The target is a MarR family winged helix-turn-helix transcriptional regulator from Motilimonas.

Target sequence: MSKVLLSSTEEIIDKMKQNWFISDASEIAVKIHRLHHFYLEELNSVIQPSQLTVAEFNVLMSLRRESAPQQLTPKNIAKYLLFSSGGLTKIINKLISKGLIVDAPNPQDQRSKTLLLTHEGCSLVESLYYDLNQVREQNVSVLSVDEMLELNRLLSKIIKKKSTIY

Starting minibinder sequence: ERKKNFPKNWTDEEYDEYFETAYAAADQASSPENRKNAKALLEDFLVFLEERGKATEDQRRRAEDLLRS

Folding the sequences together gives this model.
Amino acid sequence: MSKVLLSSTEEIIDKMKQNWFISDASEIAVKIHRLHHFYLEELNSVIQPSQLTVAEFNVLMSLRRESAPQQLTPKNIAKYLLFSSGGLTKIINKLISKGLIVDAPNPQDQRSKTLLLTHEGCSLVESLYYDLNQVREQNVSVLSVDEMLELNRLLSKIIKKKSTIY
Amino acid sequence: ERKKNFPKNWTDEEYDEYFETAYAAADQASSPENRKNAKALLEDFLVFLEERGKATEDQRRRAEDLLRS
């Protein structure tokens, strides 16, 4: 009971305004932090029944969304996921043992490997992504189309500034 | 049974590159697990190409020989 009541972002912000201070930028930060928590809970709830980790799911997603011919080196995947190559090797081996991906000689550099989805890997990630999209659409259904477009524009503007800093 | 659909909007060159990569994965498999996965992938992709009329006689013959081994 009390833990559910403590999830109110507006209560936290109101207490800051009432008893101390909070800037507009800090209100945004509190709200983004809370939304990130909700997003992560949603993601875990969708993928947990498939016995995948978030890292494994993200590898499958990286391969599924890649342009033709839909293959990626571990180095490229590590760049997308901000993992060291050693951490990614364990994930890749687990996905191979689950029958969800294969490795192949890289046609551009035979000393390296490239990765492809199996049929089962592709089917799994597509199913999970469709389920995830349904949950995400319901969670933002309180926004109008125009509000959603504006929110996306504003978030992109902030992200672009931070990407130019390193 | 009908296998998972591969992308239908690739160029013939992209399909050929994918075929060669899938073939190499099975032919030069890094482990027994990867060989099993790679052979299944190659078989699925050959079926996909056949159904679209894009499998060459050379691709068919090479894949058939490899899958039989």

All structures and changes in binding described here are computed predictions, not measurements.

The predicted outcome of P7K+W10R+A24L is a loss in binding against the starting design, the first baseline. The binder's Trp10 rests against target Ala68, Pro69 and Gln70, its Pro7 grazes Gln70, and its Ala24 meets Pro105. The variant cannot be placed reliably. Trading two rings for flexible, charged side chains may loosen the binder's loop, but no change is tested alone.

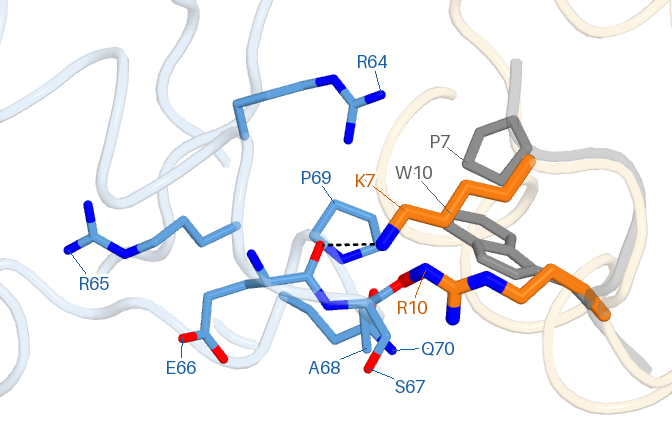
W10R and P7K near target Ala68, Pro69 and Gln70, with old side chains in gray, new ones in orange and target residues in blue. Here and below, any dashes link polar atoms that lie close in one sampled model; the text goes by what most predictions agree on, which may be fewer bonds.

On this prediction, K4N+E17I+L41G would make binding weaker. In the baseline, binder Lys4 lies against target His119 and Cys122, Glu17 against Pro69, and Leu41 against Leu116. The variant's position is uncertain. Glycine removes a hydrophobic side chain and tends to destabilize helices, which could contribute.

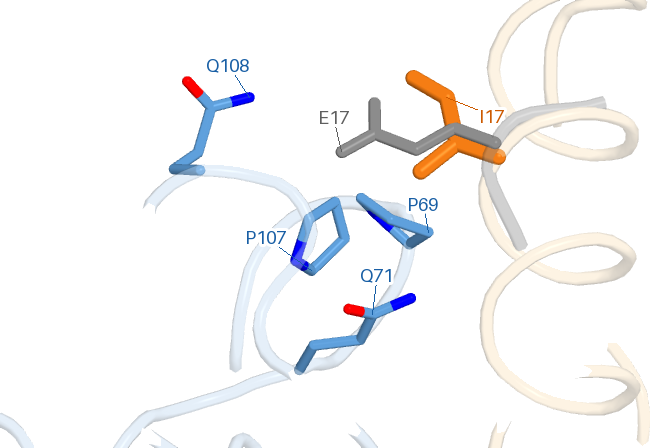
E17I beside target Pro69 and Gln71.

T21V+A24I+Q28M is predicted to impair binding severely, and yields no dependable model of the complex. Binder Thr21 hydrogen-bonds to target Gln71 and touches Leu116, while Ala24 and Gln28 meet Pro105. Valine keeps threonine's shape but lacks its hydroxyl, and isoleucine needs more room than alanine. Either could matter.

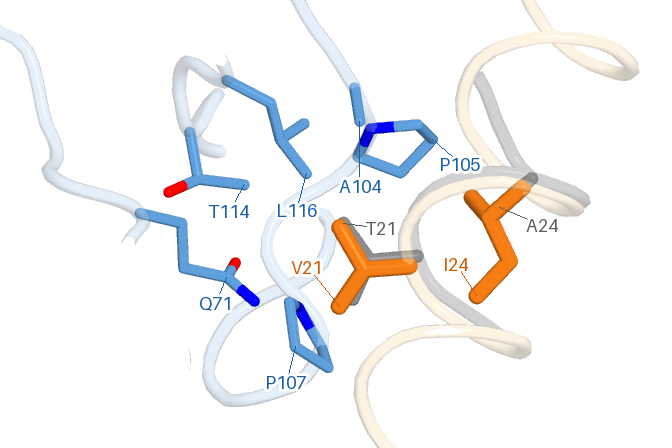
T21V and A24I, laid onto the earlier design's pose, near target Gln71, Pro105 and Leu116.

Relative to the baseline, N5F is expected to bind about the same. Asn5, in the binder's opening loop, has no lasting contact, whereas phenylalanine reaches target Leu117, Thr118, His119 and Cys122. The added contact brings no clear gain, and the change is not kept.

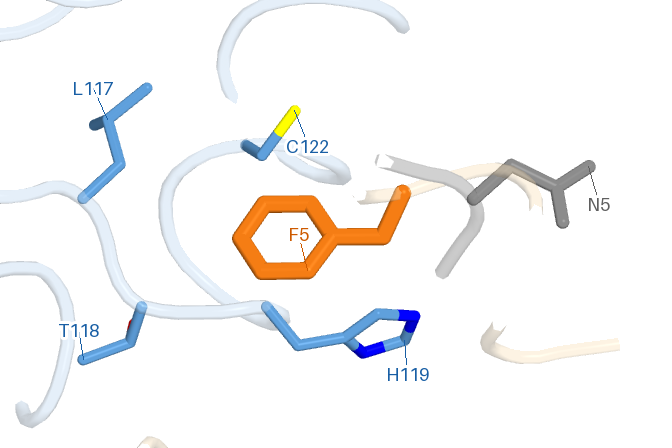
N5F with target Leu117, Thr118, His119 and Cys122.

The K3E+E17Q variant is predicted to bind about as strongly as the baseline, which stays in place. Binder residue 3 goes from brushing target His119 to forming a backbone hydrogen bond with it, and Gln17 meets Pro69 as glutamate does. Elsewhere, binder Tyr18 gains a hydrogen bond to the target's Leu117 backbone, while binder Asn37 loses Thr118. These shifts may offset each other.

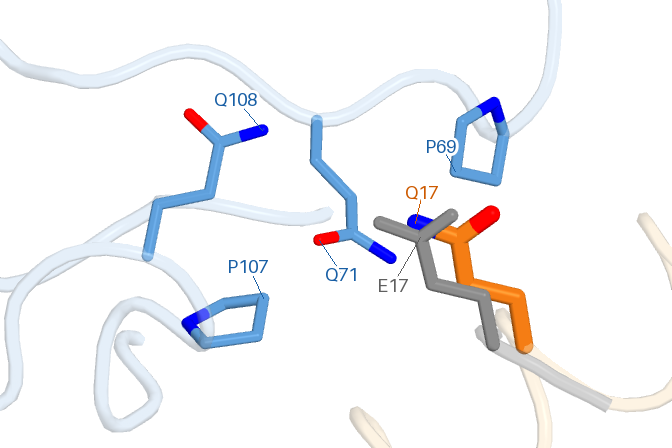
E17Q beside target Pro69 and Gln71.

For D16A+L41N+E51Q, the computed outcome is improved binding, and this variant becomes the baseline. Binder positions 16 and 51 make no stable contact before or after. Residue 41 moves from target Leu116 to Val102 and Thr118, a site whose hydroxyl may suit a polar neighbor. Binder Asn5 gains hydrogen bonds to target Ser123 and Glu126, although binder Tyr18, Ser30 and Asn34 lose ties to Pro69, Asp103 and Val102, respectively. The credit belongs to the changes as a set.

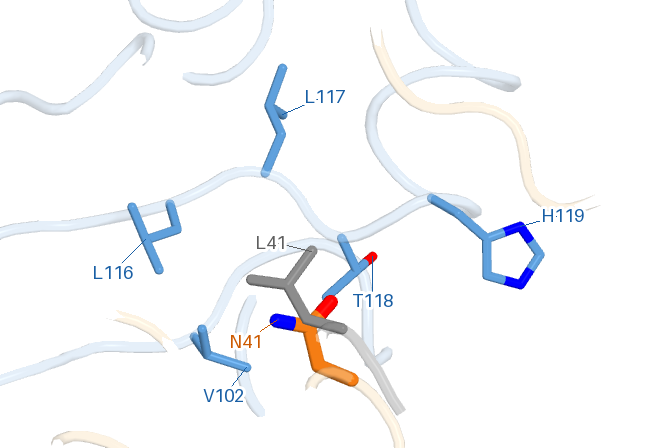
L41N among target Val102, Leu116 and Thr118.

F6H is expected to weaken binding. The binder's Phe6 sits against target Thr118 and His119, but histidine only skims Arg64 and Glu126. Its loop neighbors also let go, Lys4 of target His119 and Asn5 of Ser123, despite a new bond from Asn5 to the target's Glu66 backbone. The nonpolar ring seems to hold this loop in place better than a polar one.

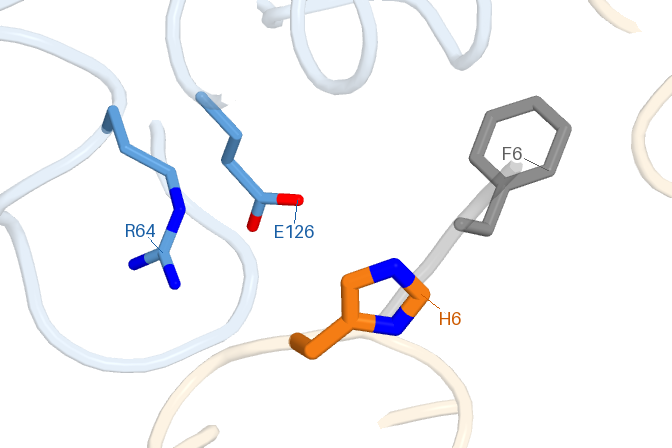
F6H near target Arg64 and Glu126, with the old binder laid onto the new pose.

E14Y is computed to impair binding. Glu14, in the binder's first helix, touches target Ala68, and tyrosine keeps that contact while adding Pro69. An aromatic ring against proline is often favorable, so the contacts do not explain the loss.

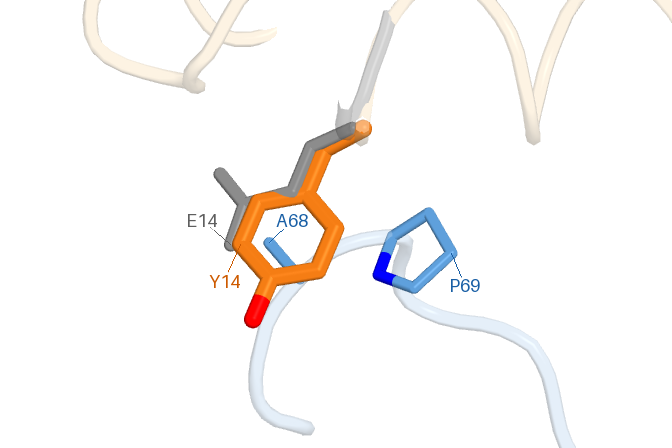
E14Y with target Ala68 and Pro69.

Compared with the baseline, K4L is predicted to bind better, and it is carried forward. Both lysine and leucine at this binder loop position lie against target His119. With the partner unchanged, a plausible reason is that leucine offers the ring a compact nonpolar surface without bringing a charge close to it.

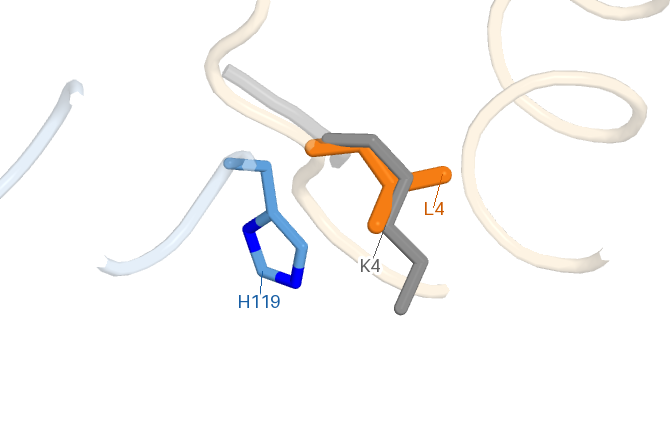
K4L against target His119.

The L4I+F6Q variant binds far more weakly than the baseline in the prediction. Binder Leu4 and Phe6 both contact target His119, and Phe6 also meets Thr118. Their replacements make only glancing contact, Ile4 with target Arg64 and Gln6 with Arg64 and Glu126. Binder Asn5 loses Ser123 and Glu126, and binder Asp44 loses His119. As with F6H, a polar residue 6 accompanies a displaced loop, though L4I may add to the damage.

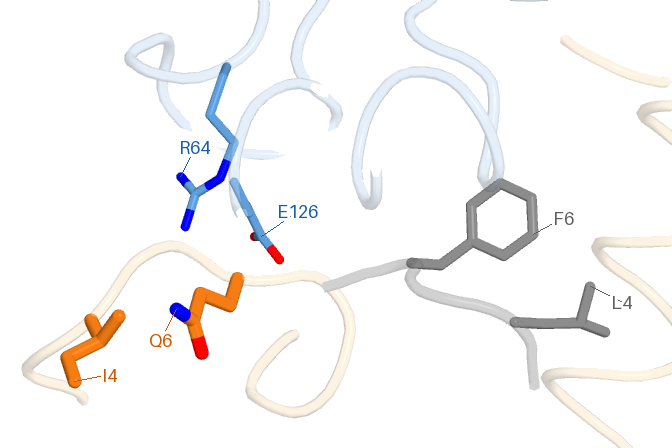
F6Q and L4I near target Arg64 and Glu126, with the old binder laid onto the new pose.

The modelled result of Y18D is a large loss in binding. Binder Tyr18 covers target Leu116 and hydrogen-bonds to the Leu117 backbone. The short, charged aspartate does neither, bonding instead to the target's Gln70 backbone. Binder Phe6, Trp10 and Asn41 also lose contacts, which gains along the second helix do not make up for. Tyrosine appears to suit this strand by pairing a hydrophobic ring with a far-reaching hydroxyl.

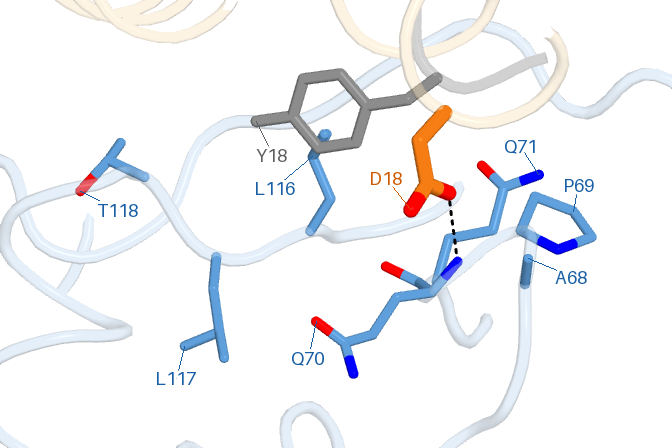
Y18D near target Gln70, Leu116 and Leu117.

By this prediction, A22S+A24I+D44G would make binding much weaker. Binder residue 22 still just grazes target Leu116, and Ile24 adds Ala104 to its Pro105 contact. Gly44 gives up aspartate's contact with target His119, though it also removes a like charge near Glu120. Binder Phe6 loses Thr118, and Asn41 trades Val102 for a bond to the His119 backbone. Crowding at 24 or a looser helix at 44 could be responsible.

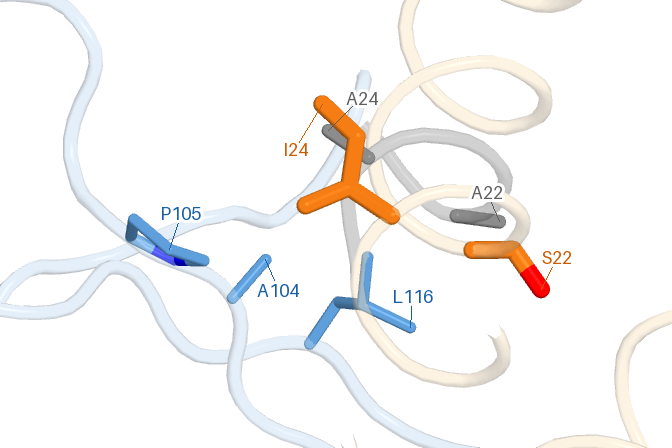
A24I and A22S near target Ala104, Pro105 and Leu116.

N5F+N34H is predicted to improve binding, and the pair enters the baseline. Binder Phe5 gives up asparagine's hydrogen bond to target Glu126, keeps Ser123, and gains both side-chain contact and a backbone hydrogen bond with His119. Binder Pro7 now meets Cys122. In the second helix, Asn34 scarcely reaches target Ile96 and Asp103, whereas histidine leans on the first and hydrogen-bonds to the second, as a polar ring can. N5F alone was neutral on an earlier baseline, so the gain could come from either change or both.

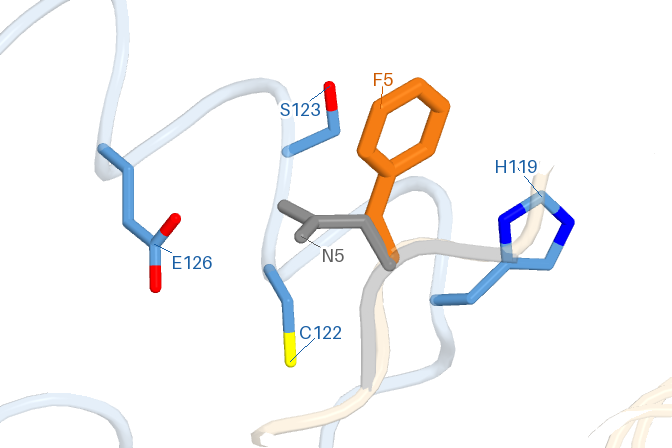
N5F with target His119, Cys122, Ser123 and Glu126.

Against this baseline, E17W+A25N+N41Y is expected to bind far worse, and its placement is unresolved. Binder Glu17 normally meets target Pro69, Ala25 meets Ala104, and Asn41 meets Val102 and Thr118. Every replacement is larger, so crowding is plausible, though its source is unclear.

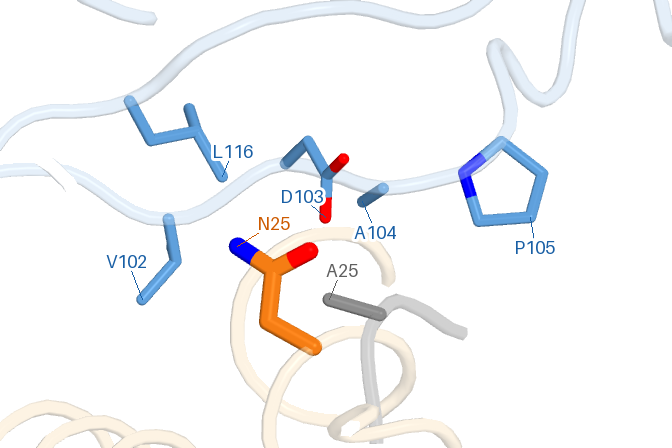
A25N near target Ala104, Pro105 and Leu116.

The Y18F+A22R+E33R variant is computed to bind much more weakly than the baseline, with no trustworthy bound arrangement. Phenylalanine lacks the hydroxyl that binder Tyr18 can offer the target's Leu117 backbone. Arg22 puts a long, charged side chain where alanine sits near target Leu116, and Arg33 reverses the charge beside Ser97. These effects cannot be separated.

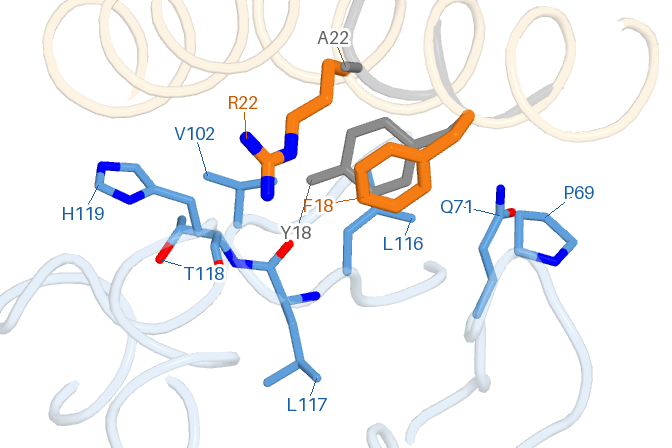
Y18F and A22R, laid onto the earlier design's pose, near target Leu116 and Leu117.

The predicted effect of P7R+A22N is a large drop in binding. Binder Pro7 rests on target Cys122, but arginine lies against target Arg64, bringing positive charges together. Asn22, like alanine, hardly contacts Leu116. Binder Phe6 loses Thr118 and Asn41 loses Val102. Repulsion and a floppier loop are possible causes, although the same contacts were lost in the variant containing A22S, so position 22 may share the blame.

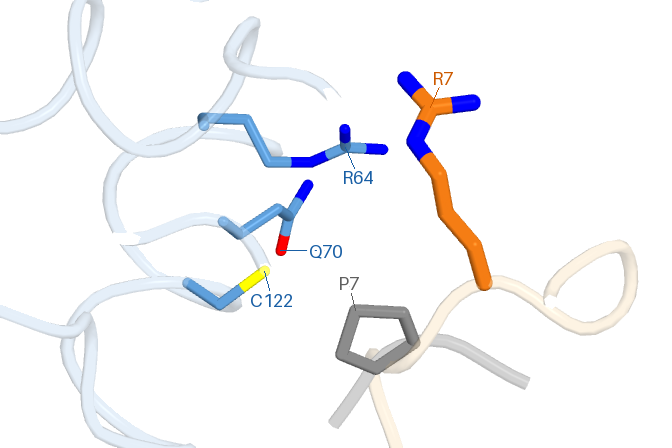
P7R with target Arg64, Gln70 and Cys122.

In the model, F5V+E14I+Q28M makes binding much weaker. Binder Val5 keeps the backbone hydrogen bond to target His119 and the contact with Ser123, but otherwise shifts from His119 to Cys122, which binder Pro7 loses. Ile14 adds target Pro69 to Ala68, as tyrosine did, and Met28 stays on Pro105. Binder His34 loses its bond to Asp103. The smaller residue 5 may support the loop less well, but it is not tested alone.

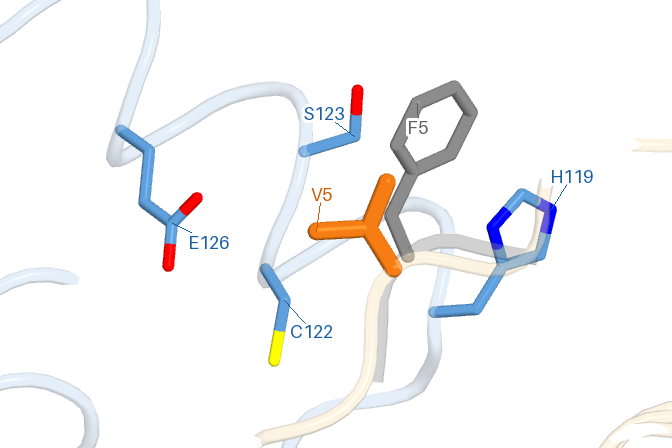
F5V with target His119, Cys122 and Ser123.

A25I is expected to impair binding severely. Ala25, in the binder's first helix, sits directly against target Ala104, and with isoleucine no reliable complex emerges. The likely reason is that the helix approaches this strand too closely for a branched side chain, which also fits the loss with the variant containing A25N.

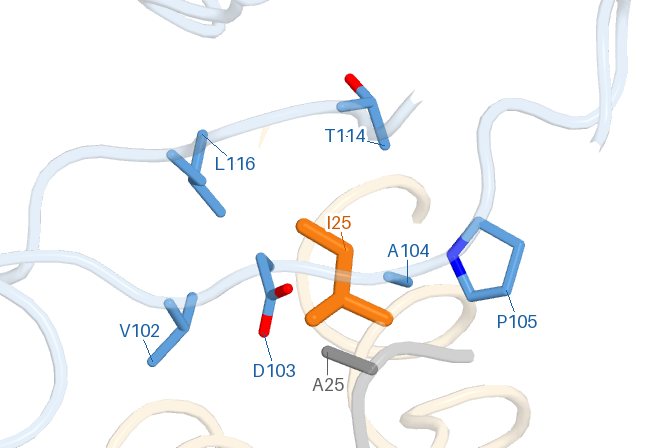
A25I near target Val102, Ala104 and Leu116.

The best design overall carries K4L+N5F+D16A+N34H+L41N+E51Q. It is predicted to bind far better than the starting design, with a confidently modelled interface.

Final sequence: ERKLFFPKNWTDEEYAEYFETAYAAADQASSPEHRKNAKANLEDFLVFLEQRGKATEDQRRRAEDLLRS

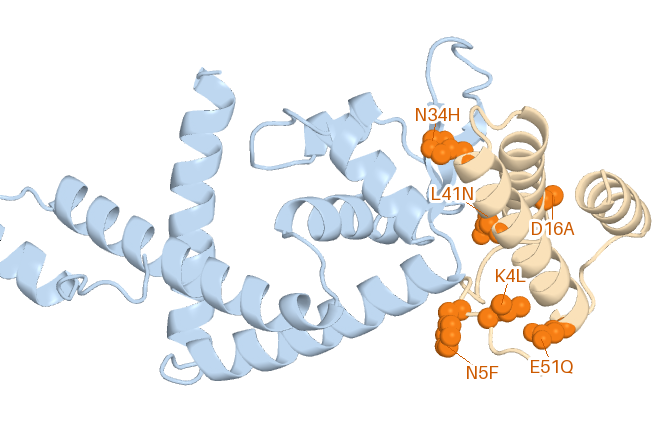
The whole final complex, with the target in pale blue, the binder in pale orange and side chains that differ from the start as orange spheres.

The predictions favor a nonpolar binder loop, Leu4, Phe5, Phe6 and Pro7, against target Thr118, His119, Cys122 and Ser123, with the most direct evidence for Leu4 and Phe6. In the first helix, they favor Tyr18 to cover target Leu116 and bond to the Leu117 backbone, and a small Ala25 against Ala104. With support only from combined changes, they also favor binder Trp10 at the target's Ala68 to Gln70 loop, Thr21 bonding to Gln71, small residues at 22 and 24, and polar His34 and Asn41 beside Asp103 and Thr118, respectively.

They disfavor polar replacements for binder Phe6, aspartate at 18, bulk at 25 and tyrosine at 14. Less certainly, they disfavor positive charge at 7, near target Arg64, and glycine in the second helix. Extra contact alone does not reliably improve predicted binding to this target.